# Substitutions in a nanobody against single-stranded DNA-binding protein

The target is single-stranded DNA-binding protein from Clostridia.

Target sequence: MNNVSLVGRLAGDPGLRYTEGGTALAGFVLAVDRPYTDENGEKEVEFIKIVAFGKVGEACAKYLSKGRRVGVGGSLRTARWQGEDGRSRQRVEVVARMVEFLDGKHRYEQNANEENEGSESNG

Starting nanobody, the binder, numbered sequentially along the chain: QVQLVESGGGLVQSGDSLRLSCTASGRIDNNYYLGWYRQAPGKRRELVADILGESGKNYADSVKGRFTISRDNTKDTVYLQMNSLKPEDTAVYYCNADHIVDYLSYWGKGTQVTVSS

This is the structural model for those sequences.
């Protein structure tokens, strides 16, 4: 089982590009607070790379910006590539299946299953 | 688009400290991995440290406990504090910025660090 659930705020505006096959790829860094992190009262913050493909990615790039609060459901993935030093490099990222906008002003369904919505969700 | 300029290198004695700085000419936000690499003569360039966001820090084993990476986004600058320097740390140190999505990778021209025994 590979399942990750995160709540946090965007540390910067999302980036957007398209893969060679034309699929949207959005990315952002999520700042996730750790409650009660040490005896000094200091919060530790985890900075986690999030990638989102397709419609989820397009929605993230269109509607999100630095500081926005989201819930992310997805999977851990190791992204691998060869560095300029000739060595294999790898970084861990979360591939989002779902991103829920958690701003108090309004919410959007990102992996919308329209059959399951019984009401309008406009802010 | 982003140009990176390192500074703070030099010749020091074993056991000394140096602080490297790398300043970007363009905006560097939290969507970049920022890092320091080094290359000794005849060797491949190797990762020394990188940082994602403001605190997602990662270090090579050879420098862990001695070096500290940090960033100041208000100055578009990343730092490498190098303590307890050893002759083995002698290398050209390069600043790097990798965007998390755009496959854009930027490199500085490097700054020489020489640690004499």
């Amino acid at each position: 089982m590979n399942n990750v659930s995160l709540v946090g705020r965007l540390a910067g505006d999302p980036g957007l590009r398209y893969t060679e096959g034309g699929t949207a790829l959005a990315g952002f860094v999520l700042a996730v607070d750790r409650p009660y992190t040490d005896e000094n009262g200091e919060k530790e913050v985890e900075f986690i790379k999030i990638v989102a493909f397709g419609k989820v990615g397009e929605a993230c790039a269109k509607y999100l910006s630095k500081g926005r609060r989201v819930g992310v459901g997805g999977s851990l993935r190791t992204a691998r590539w060869q560095g300029e030093d000739g060595r294999s490099r790898q970084r861990v990222e979360v591939v989002a299946r779902m991103v829920e906008f958690l701003d108090g002003k309004h919410r959007y369904e990102q992996n919308a299953n329209e059959e399951n919505e019984g009401s309008e969700s406009n802010g | 688009q982003v140009q990176l300029v390192e500074s703070g290198g030099g010749l020091v004695q074993s056991g000394d400290s140096l602080r490297l700085s790398c300043t970007a000419s363009g905006r560097i936000d939290n969507n970049y991995y920022l890092g320091w690499y080094r290359q000794a003569p005849g060797k491949r360039r190797e990762l020394v440290a990188d940082i994602l966001g403001e605190s997602g820090k990662n270090y090579a084993d050879s420098v862990k406990g001695r070096f500290t990476i940090s960033r100041d986004n208000t100055k578009d600058t990343v730092y490498l504090q190098m303590n307890s320097l050893k002759p083995e740390d002698t290398a050209v140190y390069y600043c790097n910025a990798d965007h998390i999505v755009d496959y854009l990778s930027y490199w500085g021209k490097g700054t020489q660090v020489t640690v004499s025994s």

Every structure and every outcome here is computed: the effects come from an interface score given by a structure prediction model, and no experiment has confirmed them.

## N31Y, D50L and D102E

Problem: The starting design is the current lead. In it, binder Asn31 hydrogen-bonds to the backbone of the target's Asp13, while Asp50 and Asp102 only graze the target's Arg91 and Arg17. Does the triple variant bind better or worse than the current lead?

Solution: Much worse, by prediction; the starting design stays. The model places none of the new side chains reliably. One possible reason is that D50L removes a negative charge near Arg91, but the three substitutions are not separated.

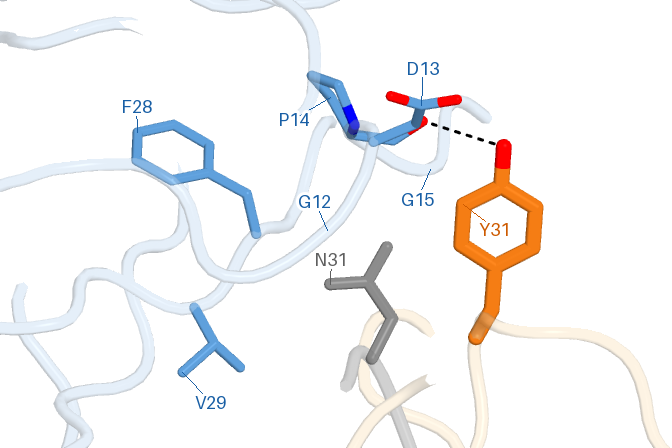
Close-up of N31Y near target residues Gly12, Asp13, Pro14, Gly15, Phe28 and Val29, with the old side chain gray, the new one orange and the target blue. The close-ups each come from a single predicted structure, whose polar contacts are dashed; the text counts only contacts that most of the models share.

## N31Q

Problem: Asn31 hydrogen-bonds to the backbone of the target's Asp13. Gln carries the same amide on a longer side chain. Is N31Q a help, a hindrance, or neither?

Solution: A hindrance, the model predicts, and the current lead is unchanged. Gln31 has no dependable placement. The extra length probably carries the amide away from where Asn holds it.

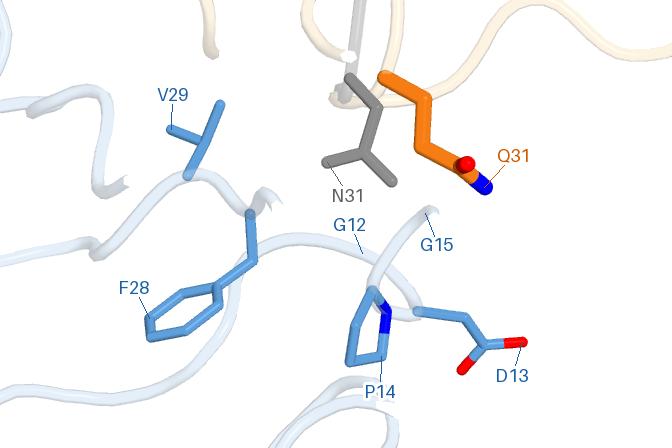
Close-up of N31Q, laid onto the earlier design's pose, near target residues Gly12, Asp13, Pro14, Gly15, Phe28 and Val29.

## Y33T and Y103F

Problem: Binder Tyr33 packs against the target's Lys49 and Arg91, and Tyr103 against its Arg17. What is the expected outcome of changing both?

Solution: Probably diminished binding, so neither substitution is kept. No new contacts can be read with confidence. Y33T gives up an aromatic ring beside two long, positively charged side chains, which may be the larger loss, though the step does not test the two apart.

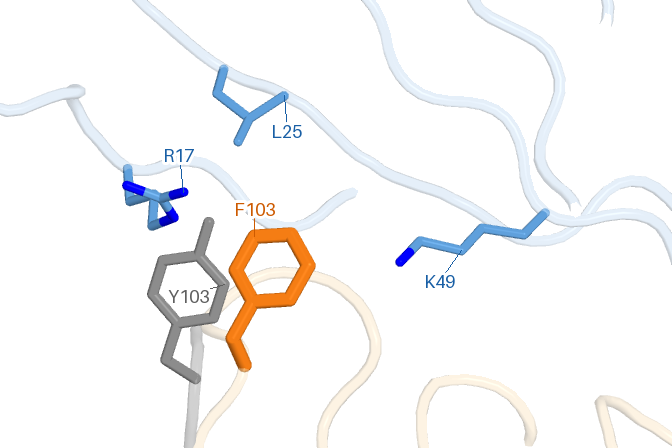
Close-up of Y103F, laid onto the earlier design's pose, near target residues Arg17, Leu25 and Lys49.

## Y33L, L34V and I100V

Problem: Tyr33 packs on the target's Lys49 and Arg91. Leu34 has no steady contact with the target. Ile100 packs on Gly27, Phe28, Val29 and Lys49, and its backbone hydrogen-bonds to Lys49. Does this variant bind less well than the current lead?

Solution: Yes, less well, by prediction, and the lead stands. The new side chains are not confidently placed. Y33L keeps some greasy bulk but loses the aromatic ring, a plausible cause that this grouped step cannot prove.

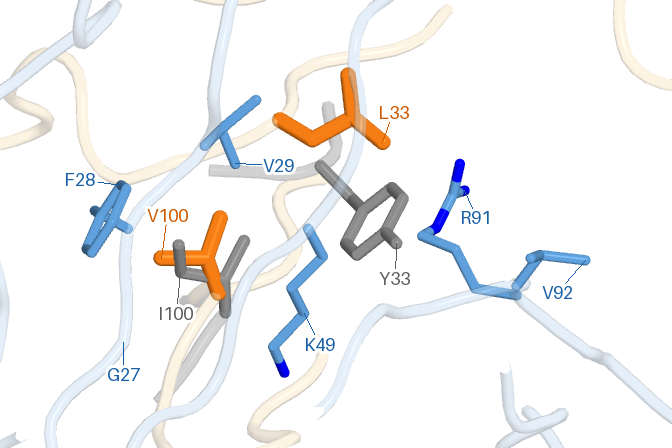
Close-up of I100V and Y33L near target residues Gly27, Phe28, Val29, Lys49, Arg91 and Val92.

## N30Q

Problem: Binder Asn30 packs on the target's Ala11 and hydrogen-bonds to its backbone. Is the N30Q variant better or worse than the current lead?

Solution: Neither; predicted binding is about the same, and Asn30 is retained. Gln30 still packs on Ala11 but loses the hydrogen bond, and binder Val101 no longer packs on the target's Arg17. That hydrogen bond seems to contribute little.

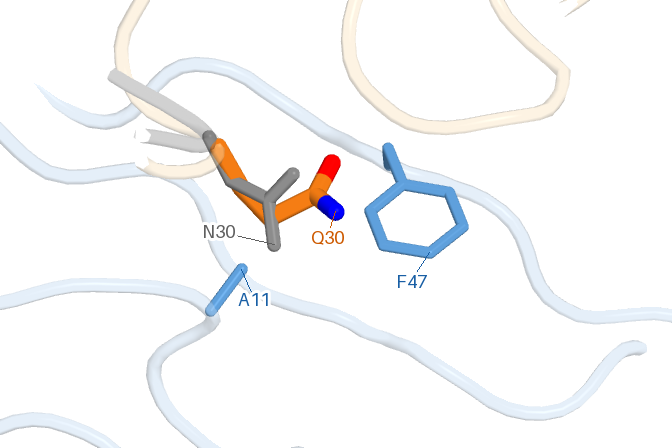
Close-up of N30Q near target residues Ala11 and Phe47.

## S55K, I100L and Y103D

Problem: Ser55 packs on the target's Phe47 and hydrogen-bonds to the backbone of Val45. Ile100 packs on Gly27, Phe28, Val29 and Lys49, with a backbone hydrogen bond to Lys49, and Tyr103 packs on Arg17. Is this set a help, a hindrance, or neither?

Solution: A hindrance, as modelled; nothing is carried forward. The new contacts are unresolved. Asp103 could attract Arg17 by charge, yet it lacks Tyr's aromatic ring, and that may cost more. The blame remains shared among the three.

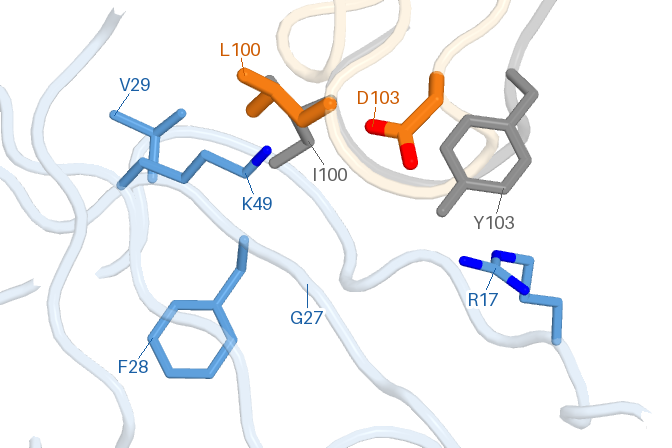
Close-up of I100L and Y103D near target residues Arg17, Gly27, Phe28, Val29 and Lys49.

## L52S and V101D

Problem: Leu52 packs on the target's Val29. Val101 packs on Gly15, Arg17 and Gly27, and its backbone hydrogen-bonds to Arg17. What should these two substitutions do to binding?

Solution: Probably diminish it, and by a large margin; the current lead holds. Neither new residue is placed with confidence. Both substitutions swap a greasy side chain for a polar or charged one, which likely suits these packed positions poorly.

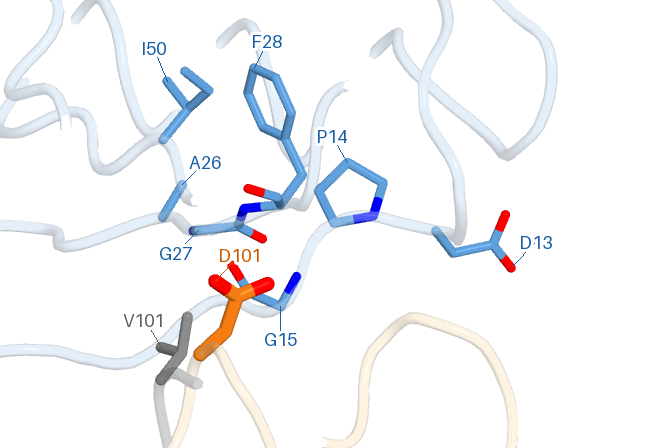
Close-up of V101D, laid onto the earlier design's pose, near target residues Asp13, Pro14, Gly15, Ala26, Gly27, Phe28 and Ile50.

## E54L, S55R and I100M

Problem: Glu54 and Ser55 both pack on the target's Phe47, and Ser55 also hydrogen-bonds to the backbone of Val45. Ile100 packs on Gly27, Phe28, Val29 and Lys49 and makes a backbone hydrogen bond to Lys49. Does the variant bind less well?

Solution: Yes, far less well, according to the prediction, and the lead is kept. The contacts of the new residues stay uncertain. S55R replaces a small polar residue with a long charged one, which may not fit, but no single substitution can be held responsible.

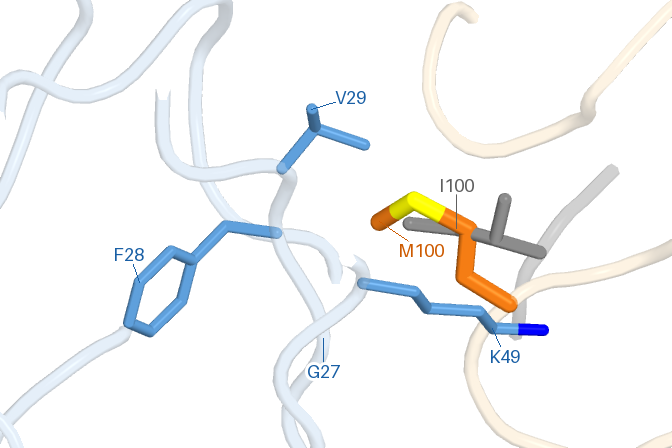
Close-up of I100M near target residues Gly27, Phe28, Val29 and Lys49.

## D50E and I100V

Problem: Asp50 barely reaches the target's Arg91. Ile100 packs on Gly27, Phe28, Val29 and Lys49, with a backbone hydrogen bond to Lys49. Is the double variant better or worse than the current lead?

Solution: Better; binding is predicted to improve, and both substitutions are carried forward. Glu50 now forms a salt bridge with Arg91, probably because its longer side chain brings the negative charge within reach. Val100 packs on Gly27 and Lys49 only, but keeps the backbone hydrogen bond. Elsewhere, Leu52 gains packing on Phe47 and Val101 on Ala26, while binder Arg45 comes near the like-charged Arg87. The pair was not split.

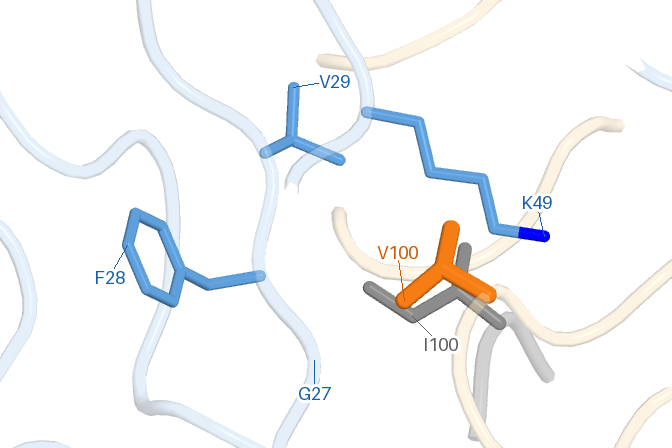
Close-up of I100V near target residues Gly27, Phe28, Val29 and Lys49.

## V101W

Problem: In the new lead, Val101 packs on the target's Gly15, Leu25, Ala26 and Gly27, and its backbone hydrogen-bonds to Arg17. Is Trp here a help, a hindrance, or neither?

Solution: Neither, really, in the model's estimate, so Val101 remains. The pose shifts, and Trp101 packs on Pro14, Gly15, Gly27 and Phe28 while keeping the backbone hydrogen bond. Binder Arg45 exchanges a salt bridge with Asp85 for one with Glu84, and Tyr33 loses its packing on Lys49. Gains and losses appear to cancel.

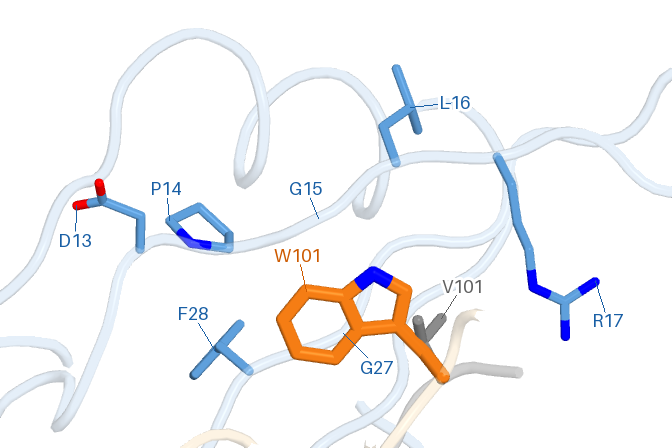
Close-up of V101W near target residues Asp13, Pro14, Gly15, Leu16, Arg17, Gly27 and Phe28.

## Y33F, S55N and S105E

Problem: Tyr33 packs on the target's Lys49 and Arg91. Ser55 now only skims Phe47. Ser105 hydrogen-bonds to Trp81 and Arg89 and packs on Arg89. What is the expected outcome?

Solution: Probably much diminished binding; all three are dropped. The new residues have no reliable placement. Glu105 would put a negative charge near Arg89, which might have been expected to help, so the contacts leave this result unexplained.

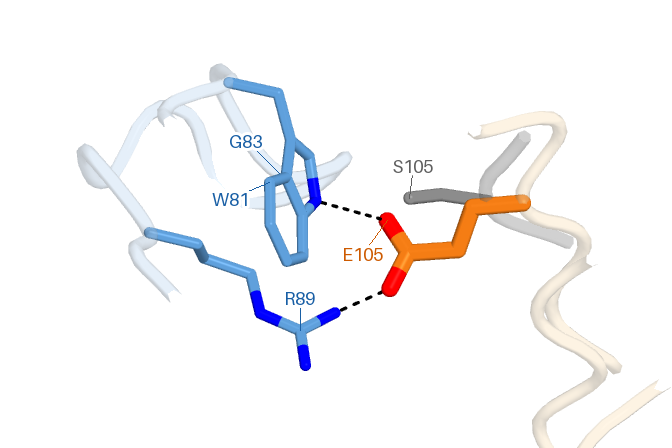
Close-up of S105E near target residues Trp81, Gly83 and Arg89.

## G56T

Problem: Gly56, having no side chain, makes only marginal contact with the target's Phe47. Does the G56T variant bind less well than the current lead?

Solution: No, it is predicted to bind far better, and Thr56 is carried forward. Its side chain hydrogen-bonds to the backbone of Phe47 and packs on that residue, likely the main source of the gain. The pose also shifts: Arg44 now packs on Glu84 and Asp85, whereas Arg45 loses its salt bridge with Asp85 and Leu52 its packing on Phe47.

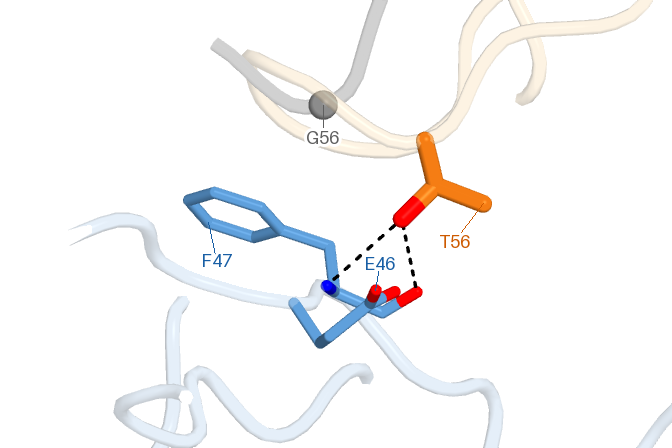
Close-up of G56T near target residues Glu46 and Phe47.

## D29K, N31D and V101I

Problem: Asp29 lightly touches the target's Gly12 and Asp13. Asn31 packs on Gly12 and hydrogen-bonds to the backbones of Asp13 and Val29. Val101 packs on Gly15, Arg17 and Gly27, with a backbone hydrogen bond to Arg17. Better or worse than the current lead?

Solution: Far worse, by prediction, and the lead is unaltered. The model offers no firm contacts for the new residues. N31D places a negative charge near the target's Asp13, so repulsion is a reasonable suspicion, though not an isolated cause.

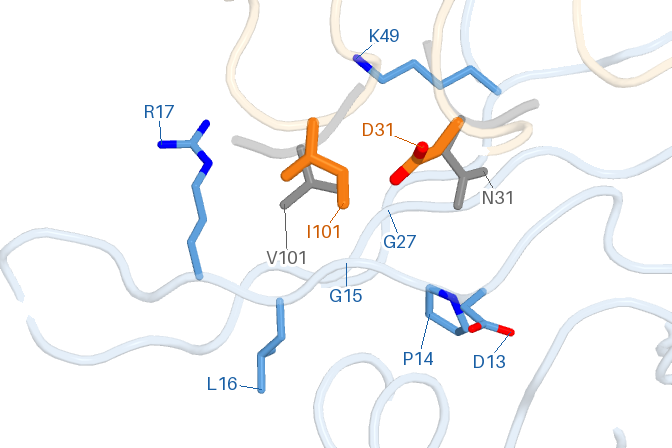
Close-up of V101I and N31D near target residues Asp13, Pro14, Gly15, Leu16, Arg17, Gly27 and Lys49.

## Y33R

Problem: Tyr33 packs on the target's Lys49 and Arg91. Is Arg at this position a help, a hindrance, or neither?

Solution: A hindrance, and a large one in the prediction; Tyr33 stays. Arg33 is not dependably placed. The likely reason is charge: a positive side chain is set beside two positive target residues.

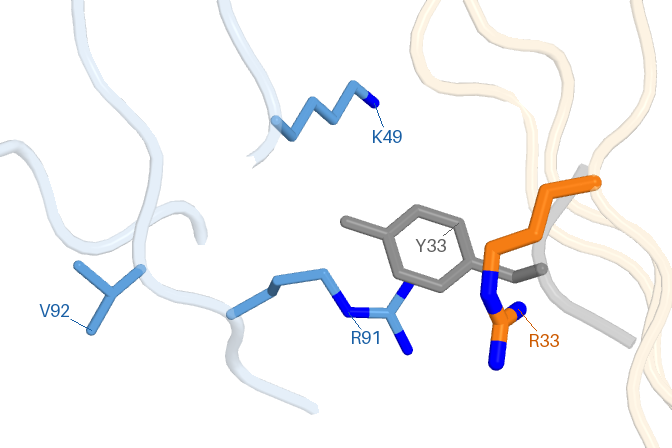
Close-up of Y33R near target residues Lys49, Arg91 and Val92.

## D98E

Problem: Asp98 forms a salt bridge with the target's Arg91. What is the expected outcome of lengthening it to Glu?

Solution: Probably unchanged binding, so the lead keeps Asp98. Glu98 makes the same salt bridge, which fits the matching charge. Small packing contacts disappear elsewhere, from Arg45 to Glu84 and from Thr56 to Phe47.

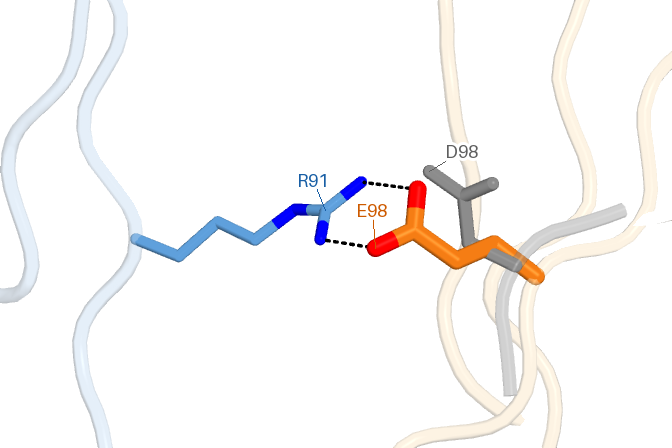
Close-up of D98E near target residue Arg91.

## G53L and Y103M

Problem: Gly53 barely meets the target's Phe47. Tyr103 packs on Arg17 and hydrogen-bonds to it. Does the double variant bind less well than the current lead?

Solution: Yes, much less well, as computed; neither substitution is adopted. The new contacts cannot be read. Met103 cannot replace Tyr's hydroxyl or its ring, a probable loss, but G53L may contribute too.

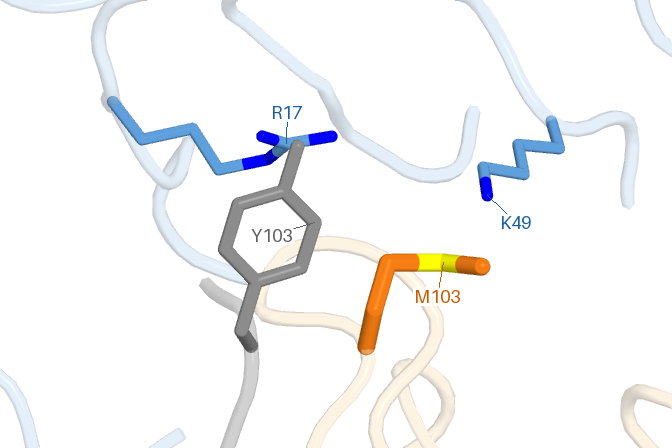
Close-up of Y103M near target residues Arg17 and Lys49.

## E54T, D98E and D102R

Problem: Glu54 packs on the target's Phe47, Asp98 forms a salt bridge with Arg91, and Asp102 hardly touches Arg17. Is this variant better or worse than the current lead?

Solution: Better, the model predicts, and all three are carried forward. Thr54 only brushes Phe47, Glu98 keeps the salt bridge, and Arg102 packs on Gly15, perhaps because it is longer than Asp. Ser55 now hydrogen-bonds to the backbone of Phe47. D98E alone made no difference earlier, so the gain probably involves the other two, which remain unseparated.

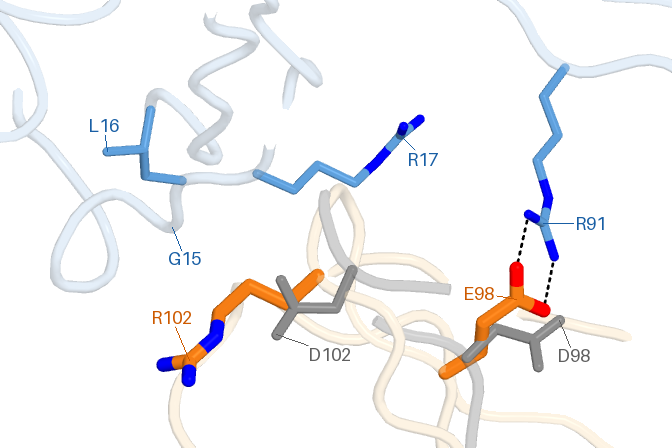
Close-up of D102R and D98E near target residues Gly15, Leu16, Arg17 and Arg91.

## N30D, L52F and T54W

Problem: Asn30 packs on the target's Ala11 and Phe47, Leu52 packs on Val29 and Lys49, and Thr54 barely touches Phe47. Is this set a help, a hindrance, or neither?

Solution: A hindrance, predicted to be large; the lead is retained. Phe52 and Trp54 do pack on Phe47, and Phe52 also reaches Ile48. However, Ser55 loses its hydrogen bonds to the backbones of Val45 and Phe47, and Thr56 loses its own to Phe47. The added bulk probably disturbs these polar contacts.

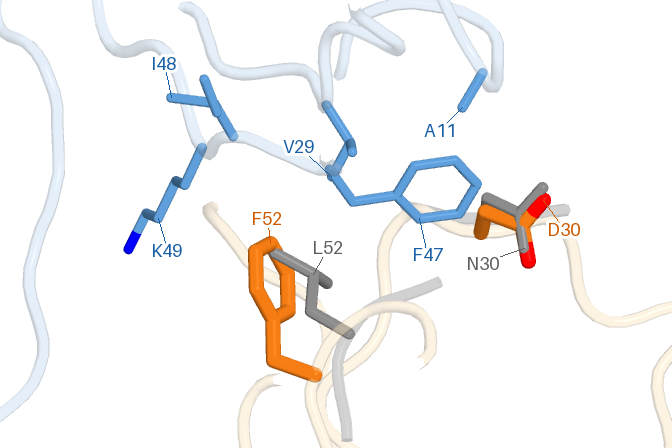
Close-up of L52F and N30D near target residues Ala11, Val29, Phe47, Ile48 and Lys49.

## The overall best design

The best design is the starting nanobody with D50E, I100V, G56T, E54T, D98E and D102R. It is predicted to bind far better than the start.

Final sequence: QVQLVESGGGLVQSGDSLRLSCTASGRIDNNYYLGWYRQAPGKRRELVAEILGTSTKNYADSVKGRFTISRDNTKDTVYLQMNSLKPEDTAVYYCNAEHVVRYLSYWGKGTQVTVSS

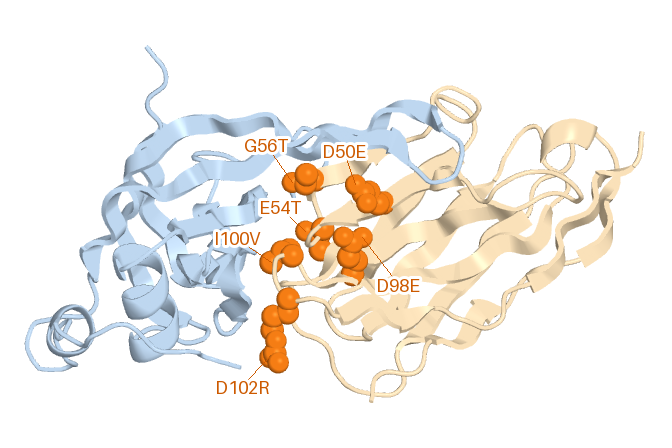
The whole final complex, with the target pale blue, the binder pale orange and the side chains that differ from the start shown as orange spheres.

## What does this target want from a binder?

The predictions favor negative charge facing the target's Arg89 and Arg91. Glu50 and Glu98 supply it, and Asp serves about as well at 98. Tyr33 sits beside Arg91 and Lys49: Arg alone is strongly disfavored there, and Thr, Leu and Phe appear only in losing groups.

Facing Phe47, small polar side chains look best. Thr56 is the clearest single gain, and Ser55 hydrogen-bonds to the backbones of Val45 and Phe47. Larger replacements at 55, and Leu or Trp at 54, occur only in losing groups. Leu52 is best left greasy and moderate in size, since Ser and Phe both fell in company.

Positions 100 and 101 pack on the target and hydrogen-bond through their own backbones to Lys49 and Arg17. Val suits both; Trp is tolerated at 101, while Asp there belongs to a sharply losing pair. Tyr103 packs on Arg17, and no replacement tried there was in a winning group. Asn31 should stay, as even Gln weakens predicted binding, whereas position 30 accepts Gln.

At the edge, binder Arg44 and Arg45 suit the target's acidic Glu84 and Asp85. Above all, the predictions advise against positive charge beside Lys49 and Arg91, and against bulk that costs the hydrogen bonds around Phe47.